Sequence variants of a nanobody loop against the FeoA surface: modelled contacts and predicted effects

The target is ferrous iron transport protein A (FeoA) from a Cloacimonadota bacterium, a small protein associated with bacterial iron uptake. The site poses a mixed chemical problem. Two helices supply F44, A48 and L51, with the longer side chains of Q43, K47, R85 and M86 around them. A strand running from T78 to L82 offers both side chains and an exposed backbone, and a loop carries the flexible M66 and M67. A binder must therefore cover greasy surface, tolerate nearby positive charge and satisfy the backbone of a strand. All structures and effects described here are computed by a model and have not been tested by experiment, so they are best read as likely rather than established.

Target sequence: MRNKPLNKGHQHNDNQHHHGQKTIHDLRNGESSEIKDILGGRQFINKAESLGIRKGVKITKVSSQMMHGPVTIKVGQTQIALGHRMANKIIVK

The binder is a nanobody, numbered sequentially along the chain rather than by an antibody scheme.

Starting binder sequence: QVQLQESGGGLVQAGGSLRLSCAASRSTGRLLSWNWYRQPPGMQRELVATIADDGTTNYADSVKGRFTISRDRARNTVYLQMNSLKPEDTGVYYCNALFYFPELDVDVLYWGQGTQVTVSS

In silico complex, binder last:
């Protein structure tokens, strides 16, 4: 059985954690921006960088018919479908 | 960073055959599927064939019975055998590969640069 009604803590934390910071969630489909910061520990950031997700890189939010995830971005010619956890950690200009 | 490189395109007469290859560089991710797309002149890119990690294949109706997708896991390579070629098969053929990276819980779709296939009458 799926969860009871959404826990306010989950919704509250997610929204307030990103208040005042623009994440890739805030981009519209087709919109491009530059990665300003990547939140998280060293190991997480290193893995993101191995995929081309690093400070200063231009990204474009896209839709994808092949990939399943809340947010898909394009970095160069590569498309990356990100889960909510990772998408919340990518800050854009 | 996975790089994909297609090869095997060229000019061929109608009724002929070509075999396309697409090799992937090494990756720590888990391959989920290989796909071939084509872009006919002046048209949008369209799916041609797919092969999933479990070996399941699917084909566009326009190529069923003529094209066969296969792979070589040891060489990180996917193939497209194209038989009974028609002028309508002319286009740039692209491979792509869908990977899953569990440490980041992300899917990544990599595209090749494309190889030209031209089928003359």
């Amino acid at each position: 059985m799926r969860n009871k009604p959404l826990n306010k803590g989950h919704q509250h934390n997610d929204n307030q954690h990103h208040h005042g910071q623009k994440t890739i969630h805030d981009l519209r489909n087709g919109e491009s921006s530059e990665i300003k910061d990547i939140l998280g520990g060293r190991q997480f950031i290193n893995k993101a960088e191995s995929l081309g997700i690093r400070k200063g890189v231009k990204i474009t939010k896209v839709s994808s018919q092949m990939m399943h995830g809340p947010v898909t971005i394009k970095v160069g010619q590569t498309q990356i479908a990100l889960g909510h956890r990772m998408a919340n950690k990518i800050i854009v200009k | 960073q996975v790089q994909l490189q297609e090869s095997g395109g060229g000019l061929v007469q109608a009724g002929g055959s070509l075999r396309l290859s697409c090799a992937a560089s090494r990756s720590t991710g888990r391959l989920l599927s290989w796909n071939w797309y084509r872009q006919p002149p002046g048209m949008q890119r369209e799916l041609v064939a797919t092969i999933a990690d479990d070996g399941t294949t699917n084909y566009a109706d326009s190529v069923k019975g003529r094209f066969t997708i296969s792979r070589d896991r040891a060489r990180n390579t996917v193939y497209l055998q194209m038989n009974s070629l028609k002028p309508e098969d002319t286009g740039v053929y692209y491979c792509n590969a869908l990977f899953y990276f569990p440490e980041l819980d992300v899917d990544v779709l990599y595209w090749g640069q494309g190889t030209q296939v031209t089928v003359s009458s």

In the starting model, nearly all contacts come from the third binding loop, CDR3. Binder L104 sits among target F44, K47, L51 and M86, while F101 covers L51. V106 lies against I80 and L82, V108 against I80, and L109 against M66, M67 and Q79. L98 and D107 touch M67, and Y110 touches T78. The backbones of D107 and L109 hydrogen-bond with those of A81 and Q79, and framework residue Q113 hydrogen-bonds to Q77. This design is the first template.

The first variant is D107Y/Y110V. In the template, D107 touches M67 and pairs through its backbone with A81, and Y110 rests on T78. The predicted effect is negative, and the template stays. Y107 keeps the backbone bond but loses M67, while V110 still reaches T78. E103 also gains a salt bridge with K47, which evidently does not compensate. The lost M67 contact may contribute, though the two mutations are not separated.

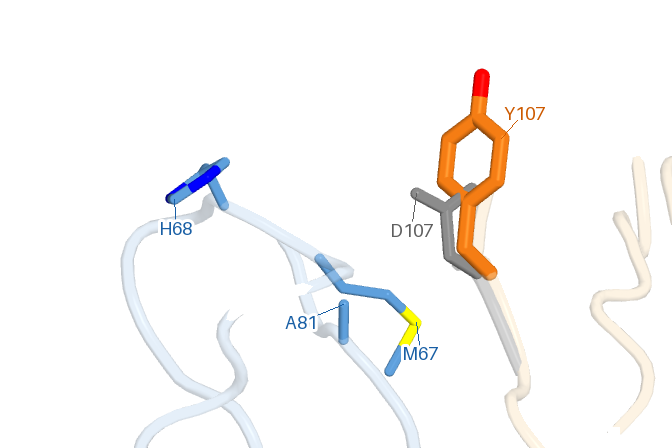
Close-up of D107Y near target M67, H68 and A81, with the old side chain gray, the new one orange and the target's residues blue. Throughout, dashed lines are the polar contacts of just the one model drawn; the text follows the consensus of the predictions, so the two can differ.

The next variant, N96M/L104Y, changes a residue at the edge of the interface and one at its center. N96 only grazes M66, whereas L104 is surrounded by F44, K47, L51 and M86. Predicted binding is much weaker, and the template is kept. The model gives no reliable placement for the variant, so its new contacts cannot be read. A plausible reason is that tyrosine, larger than leucine and carrying a polar hydroxyl, suits this mostly greasy spot poorly.

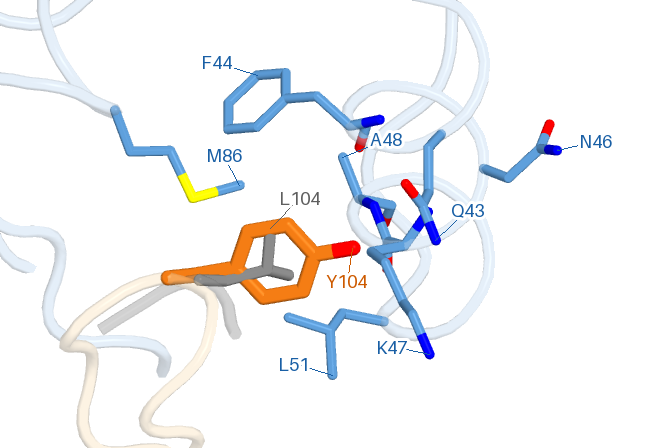
L104Y laid onto the earlier design's pose, with target Q43, F44, N46, K47, A48, L51 and M86.

L104K/V108P/L109G alters three neighboring contact residues: L104 in the helix-facing cluster, V108 against I80, and L109 against M66, M67 and Q79. By the model, this variant is far less likely to bind, and the template is unchanged. Again no dependable pose emerges. Lysine at 104 would bring a positive charge close to K47, a likely source of repulsion, but the losses at 108 and 109 could matter as much.

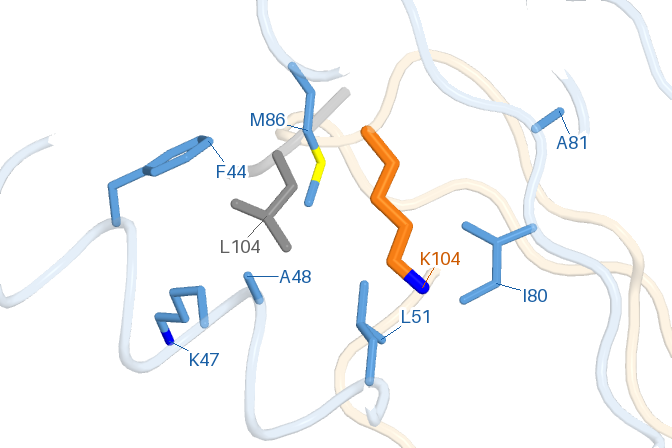
L104K laid onto the earlier design's pose, with target F44, K47, A48, L51, I80, A81 and M86.

N96M/L109H returns to the edge position and pairs it with a change at L109, which touches M66, M67 and Q79 and shares a backbone bond with Q79. The mutations are predicted to be harmful together, so the template stays. M96 finds no steady partner. H109 keeps the backbone bond and M67 but no longer covers M66 or the Q79 side chain, and L98 loses M67. New contacts from T28 to K47 and L104 to A48 do not rescue the variant. Histidine is probably too polar to replace leucine beside the methionines.

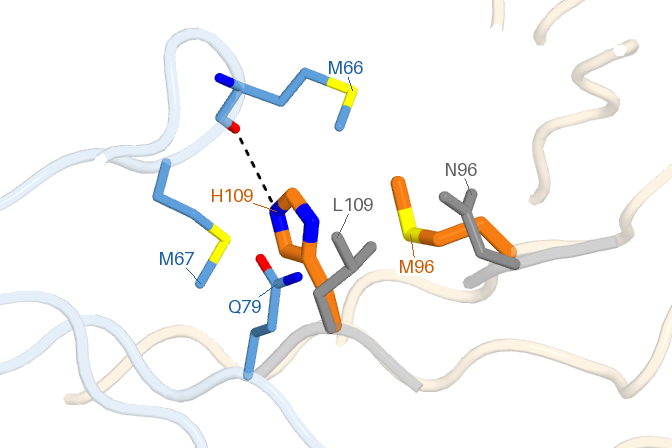
Close-up of L109H and N96M with target M66, M67 and Q79.

F101Y/E103Y places tyrosine at two positions facing the helices. F101 covers L51, and E103 makes only marginal contact with K47. Predicted binding is stronger, and this variant becomes the template. Y101 still covers L51, while Y103 now lies against Q43, F44 and K47. The broad aromatic ring at 103 probably uses this mixed surface better than a short acidic chain does, although the contribution of F101Y is not isolated.

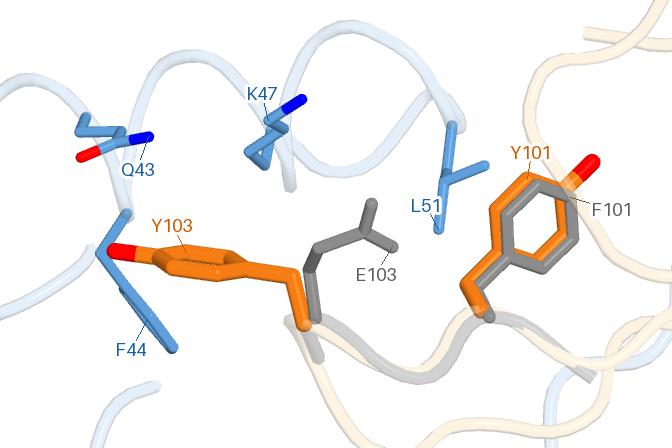
Close-up of E103Y and F101Y with target Q43, F44, K47 and L51.

S33E/L98M/D107K spans two loops. S33, in CDR1, has no steady contact with the target. L98 touches M67, and D107 contributes its backbone bond with A81. The predicted effect is positive, and the template now carries all three mutations. E33 remains without a partner, M98 still meets M67, and K107 keeps the bond to A81. D105 gains a backbone bond with G83, while V106 gives up I80. The new bond may help, but the contacts do not show which mutation matters.

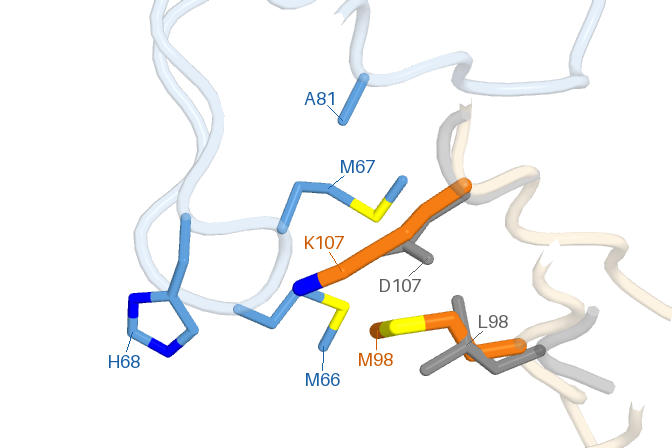
Close-up of D107K and L98M with target M66, M67, H68 and A81.

W34M/V106T combines another CDR1 residue that has no steady target contact with V106, which packs against L82 and M86. The variant is more likely to bind, by the model, and it replaces the template. M34 still touches nothing steadily. T106 keeps L82 but not M86, and two contacts elsewhere fade, M98 with M67 and L104 with A48. The listed contacts therefore do not explain the gain. One possibility is that the benefit arises within the nanobody itself.

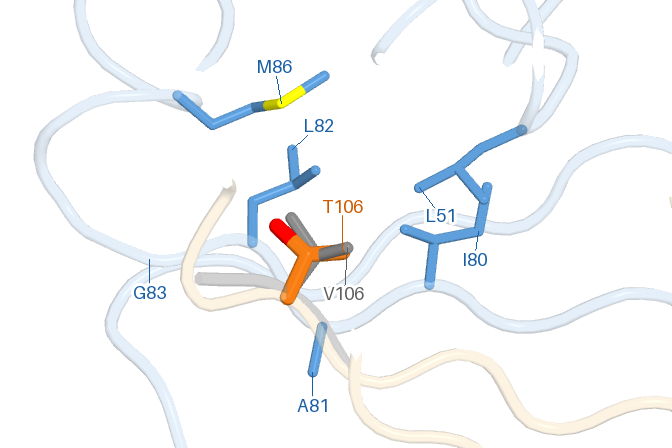
Close-up of V106T with target L51, I80, A81, L82, G83 and M86.

D105E/V108S tests a longer acid at a position that bonds through its backbone to G83, and a small polar residue where V108 covers I80. Predicted affinity decreases, and the template is retained. E105 preserves its backbone bond, and Q1 even gains one with S50. S108, however, only brushes its surroundings, including I80. Serine is smaller and more polar than valine, which probably leaves the isoleucine poorly covered.

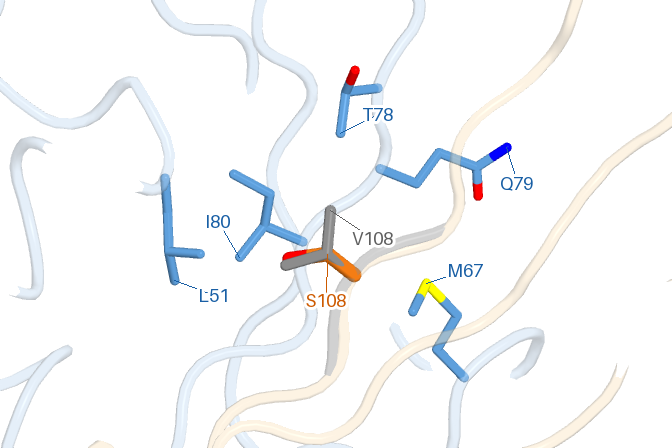
Close-up of V108S with target L51, M67, T78, Q79 and I80.

Y101S/T106D/L109A shortens the side chain over L51, puts an acid beside L82, and trims the leucine that reaches M66, M67 and Q79. The combination is predicted to be strongly harmful, leaving the template in place. No trustworthy pose is available. The likeliest problem is a loss of greasy cover at 101 and 109 together with a charge placed near L82, but the three effects cannot be ranked.

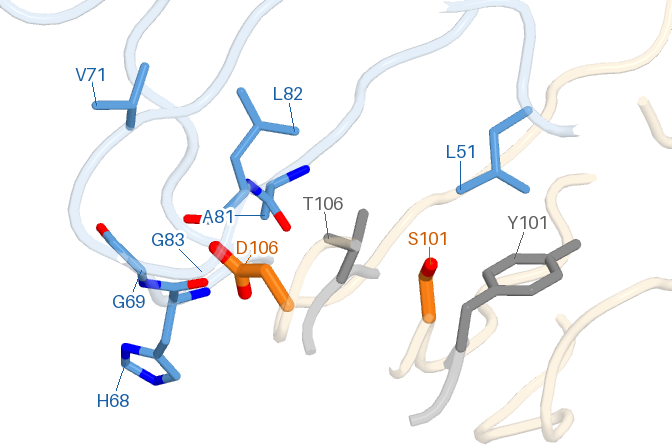
T106D and Y101S laid onto the earlier design's pose, with target L51, H68, G69, V71, A81, L82 and G83.

V108F/L109H enlarges the residue over I80 and again puts histidine where L109 covers M66, M67 and Q79. Predicted binding is weaker, and the template does not change. F108 actually gathers more partners, touching L51, I53, T78 and I80. H109 keeps its backbone bond and some contact with Q79 but leaves both methionines, and L104 trades L51 for A48. The loss of leucine's greasy cover at 109 may outweigh the extra ring contact.

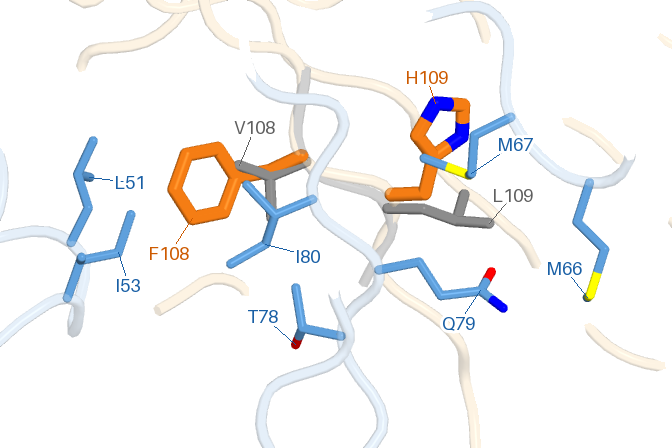
Close-up of V108F and L109H with target L51, I53, M66, M67, T78, Q79 and I80.

Y101A/Y103Q removes both tyrosines facing the helices: Y101 over L51, and Y103 over Q43, F44 and K47. The model predicts a large drop in affinity, and the template holds. A101 still touches L51, but Q103 retains only K47, and D105 loses its backbone bond with G83. A new bond from the T106 side chain to the backbone of A81 does not make up the difference. Without aromatic rings, these positions probably cover much less of the helical surface.

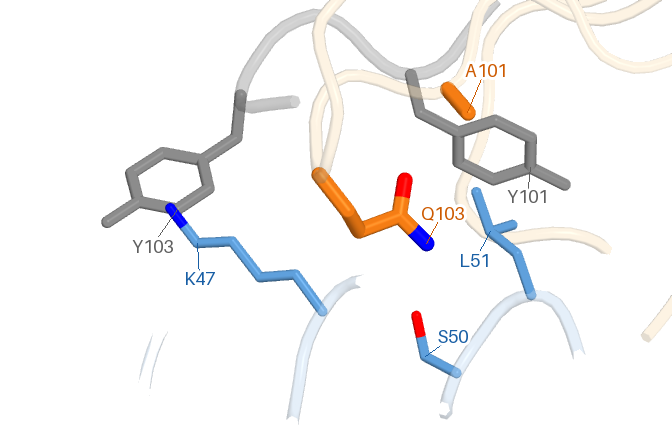
Close-up of Y103Q and Y101A, the old binder laid onto the new pose, with target K47, S50 and L51.

Y103R/K107I/V108F swaps the ring over Q43, F44 and K47 for a charged chain, changes the residue whose backbone bonds with A81, and puts phenylalanine over I80. The variant is much less likely to bind, by the model, so the template stays. Its pose is too uncertain to interpret. Arginine at 103 would sit near the like-charged K47, which offers one possible reason among three mutations.

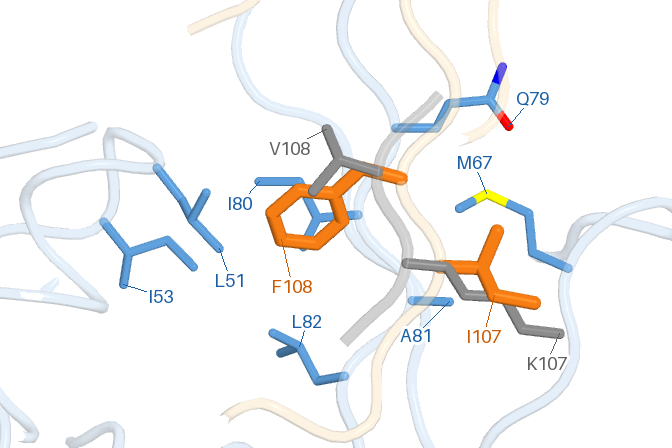
K107I and V108F laid onto the earlier design's pose, with target L51, I53, M67, Q79, I80, A81 and L82.

Y101Q/L104I/K107F alters the tyrosine over L51, the leucine among F44, K47, L51 and M86, and the lysine bonded through its backbone to A81. The predicted effect is strongly negative, and the template is kept. The model does not settle on a credible arrangement. Glutamine lacks the aromatic surface of Y101, which may weaken the cover over L51, but the shares of the other two mutations remain unknown.

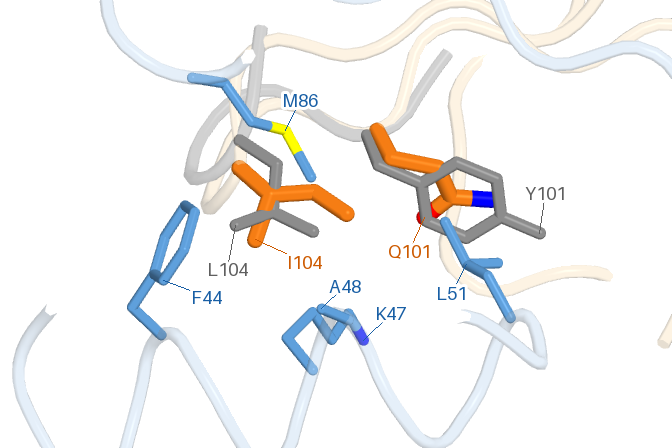
Close-up of L104I and Y101Q with target F44, K47, A48, L51 and M86.

L104I/L109S/Y110N touches three contact points: the central L104, L109 beside M66, M67 and Q79, and Y110 over T78. Predicted binding is far weaker, with no change to the template. Here the pose can be read. I104 keeps F44, K47 and L51 but loses M86, S109 keeps M67 and its backbone bond, and N110 hardly meets T78. New contacts by Q1 with T78 and M98 with M67 are not enough. Reduced side-chain cover at all three positions is the probable common cause.

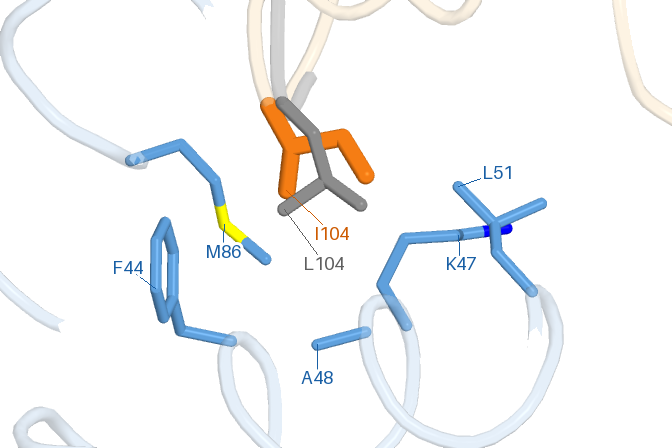
Close-up of L104I with target F44, K47, A48, L51 and M86.

Y101V/K107H replaces the ring over L51 with a small aliphatic chain and changes the lysine whose backbone meets A81. Together the mutations are predicted to be very harmful, and the template remains. Yet V101 still touches L51, H107 retains its backbone bond, Q1 gains a backbone bond with S50, and the T106 side chain bonds to the backbone of G83. The contact list alone does not account for so large a loss. Valine's smaller, nonaromatic surface may be part of it.

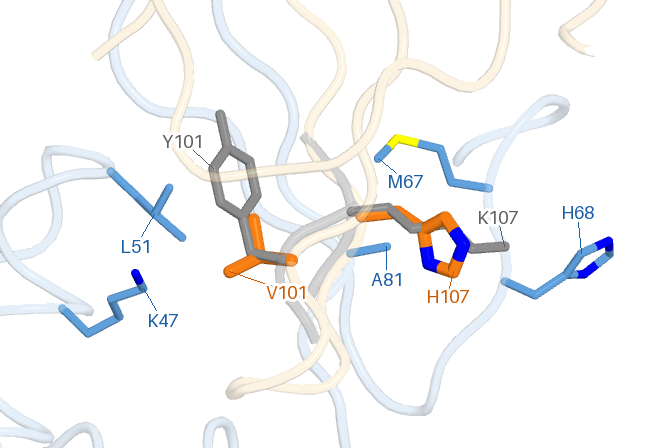
Close-up of K107H and Y101V with target K47, L51, M67, H68 and A81.

D105Y/L109Y introduces two large rings, one where D105 bonds through its backbone to G83 and one where L109 covers M66, M67 and Q79. Predicted affinity falls sharply, and the template stands. Y105 keeps its backbone bond and gains packing and a hydrogen bond with R85. Y109 keeps only its backbone bond with Q79. A bulky tyrosine probably does not fit where leucine does, and the new R85 contacts fail to offset that loss.

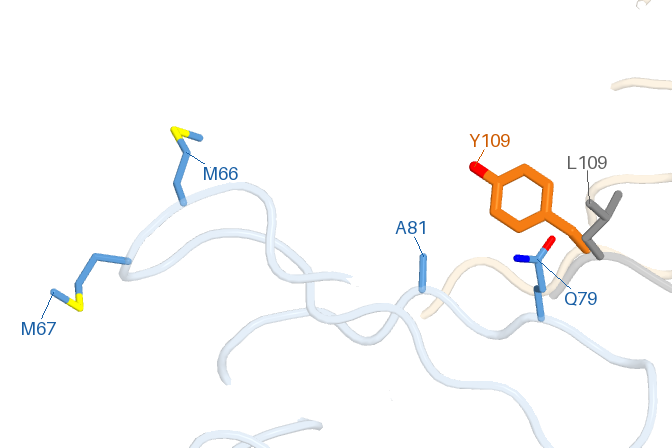
Close-up of L109Y with target M66, M67, Q79 and A81.

Y103S/T106Y effectively moves a ring from one position to another. Y103 covers Q43, F44 and K47, while T106 covers L82. The variant is predicted to bind much more weakly, and the template is unchanged. S103 has no steady partner. Y106 spreads over K47, L51, L82 and M86, but Y101 and L104 both lose L51, and Y110 loses T78. The larger side chain at 106 may be displacing its neighbors.

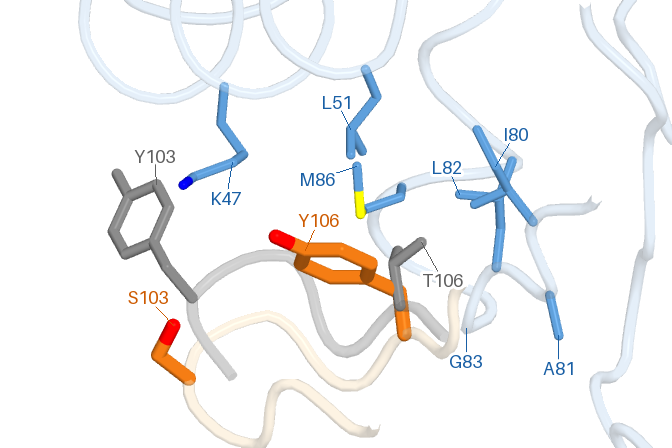
Close-up of T106Y and Y103S with target K47, L51, I80, A81, L82, G83 and M86.

Y103E/T106V exchanges the ring over Q43, F44 and K47 for an acid, and the threonine beside L82 for valine. The predicted effect is negative, and the template stays. E103 touches K47 and bonds through its backbone to R85, but it gives up Q43 and F44. V106 regains M86 alongside L82, while M98 and L104 pick up M67 and A48. Losing the aromatic cover over F44 is the likeliest cost, since a negative charge near K47 does not make up for it.

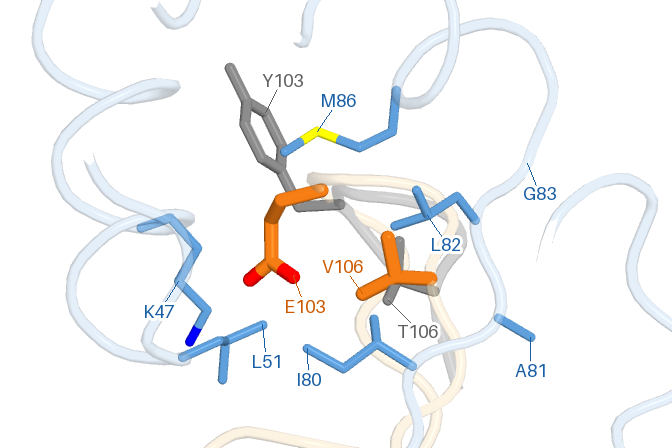
Close-up of T106V and Y103E with target K47, L51, I80, A81, L82, G83 and M86.

M98L/K107N changes M98, which now only skims M66 and M67, and K107, which bonds through its backbone to A81. The variant is less likely to bind, by the model, and the template is retained. L98 makes firmer contact with M67, N107 keeps the backbone bond, and Q1 reaches L51. Nothing in these contacts explains the decline.

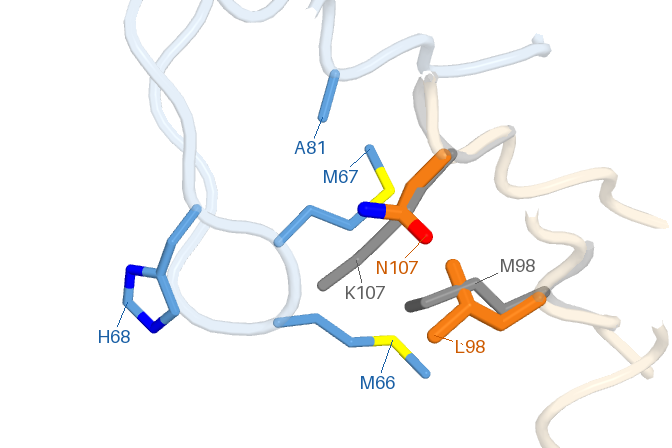
Close-up of K107N and M98L with target M66, M67, H68 and A81.

The best design overall is therefore the template that carries S33E/W34M/L98M/F101Y/E103Y/V106T/D107K. The model gives it a confident interface and predicts much stronger binding than for the starting binder.

Final binder sequence: QVQLQESGGGLVQAGGSLRLSCAASRSTGRLLEMNWYRQPPGMQRELVATIADDGTTNYADSVKGRFTISRDRARNTVYLQMNSLKPEDTGVYYCNAMFYYPYLDTKVLYWGQGTQVTVSS

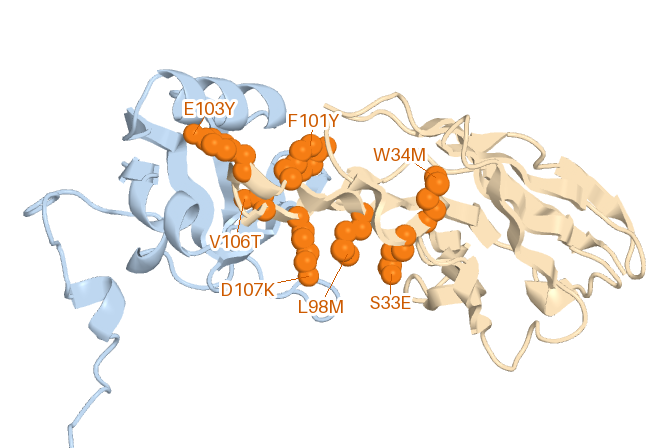
The whole final complex, target pale blue and binder pale orange, with the side chains that differ from the start as orange spheres.

Taken together, the predictions favor a binder that covers the helical surface with a few well-shaped side chains and pairs its loop backbone with the target strand. At 104, leucine among F44, K47, L51 and M86 is favored over tyrosine, lysine and isoleucine, though each came with other mutations. At 101, an aromatic residue over L51 looks valuable: every variant that replaces tyrosine with a smaller or nonaromatic residue is predicted to be much weaker, again always in combination. At 103, tyrosine suits Q43, F44 and K47 better than the short, polar or charged residues tried.

Along the strand, leucine at 109 is the consistent preference for M66, M67 and Q79, and glycine, alanine, serine, histidine and tyrosine all appear in weaker variants. Valine at 108 suits I80, since serine covers it poorly and phenylalanine brings no predicted gain despite wider contact. Threonine at 106 appears in the best design, but its advantage over valine is not isolated. Tyrosine at 110 is likewise retained over T78 without being tested alone.

The backbone bonds from 105, 107 and 109 to G83, A81 and Q79 are worth preserving, yet they are not sufficient, because many weaker variants keep them. Lysine at 107 is also favored, for reasons the contacts do not reveal, as are the CDR1 mutations, which have no steady target contact. What the predictions advise against is placing charge or small polar residues in the greasy contacts, adding bulk at 109, and trusting a new contact at the rim to repay a loss at the center.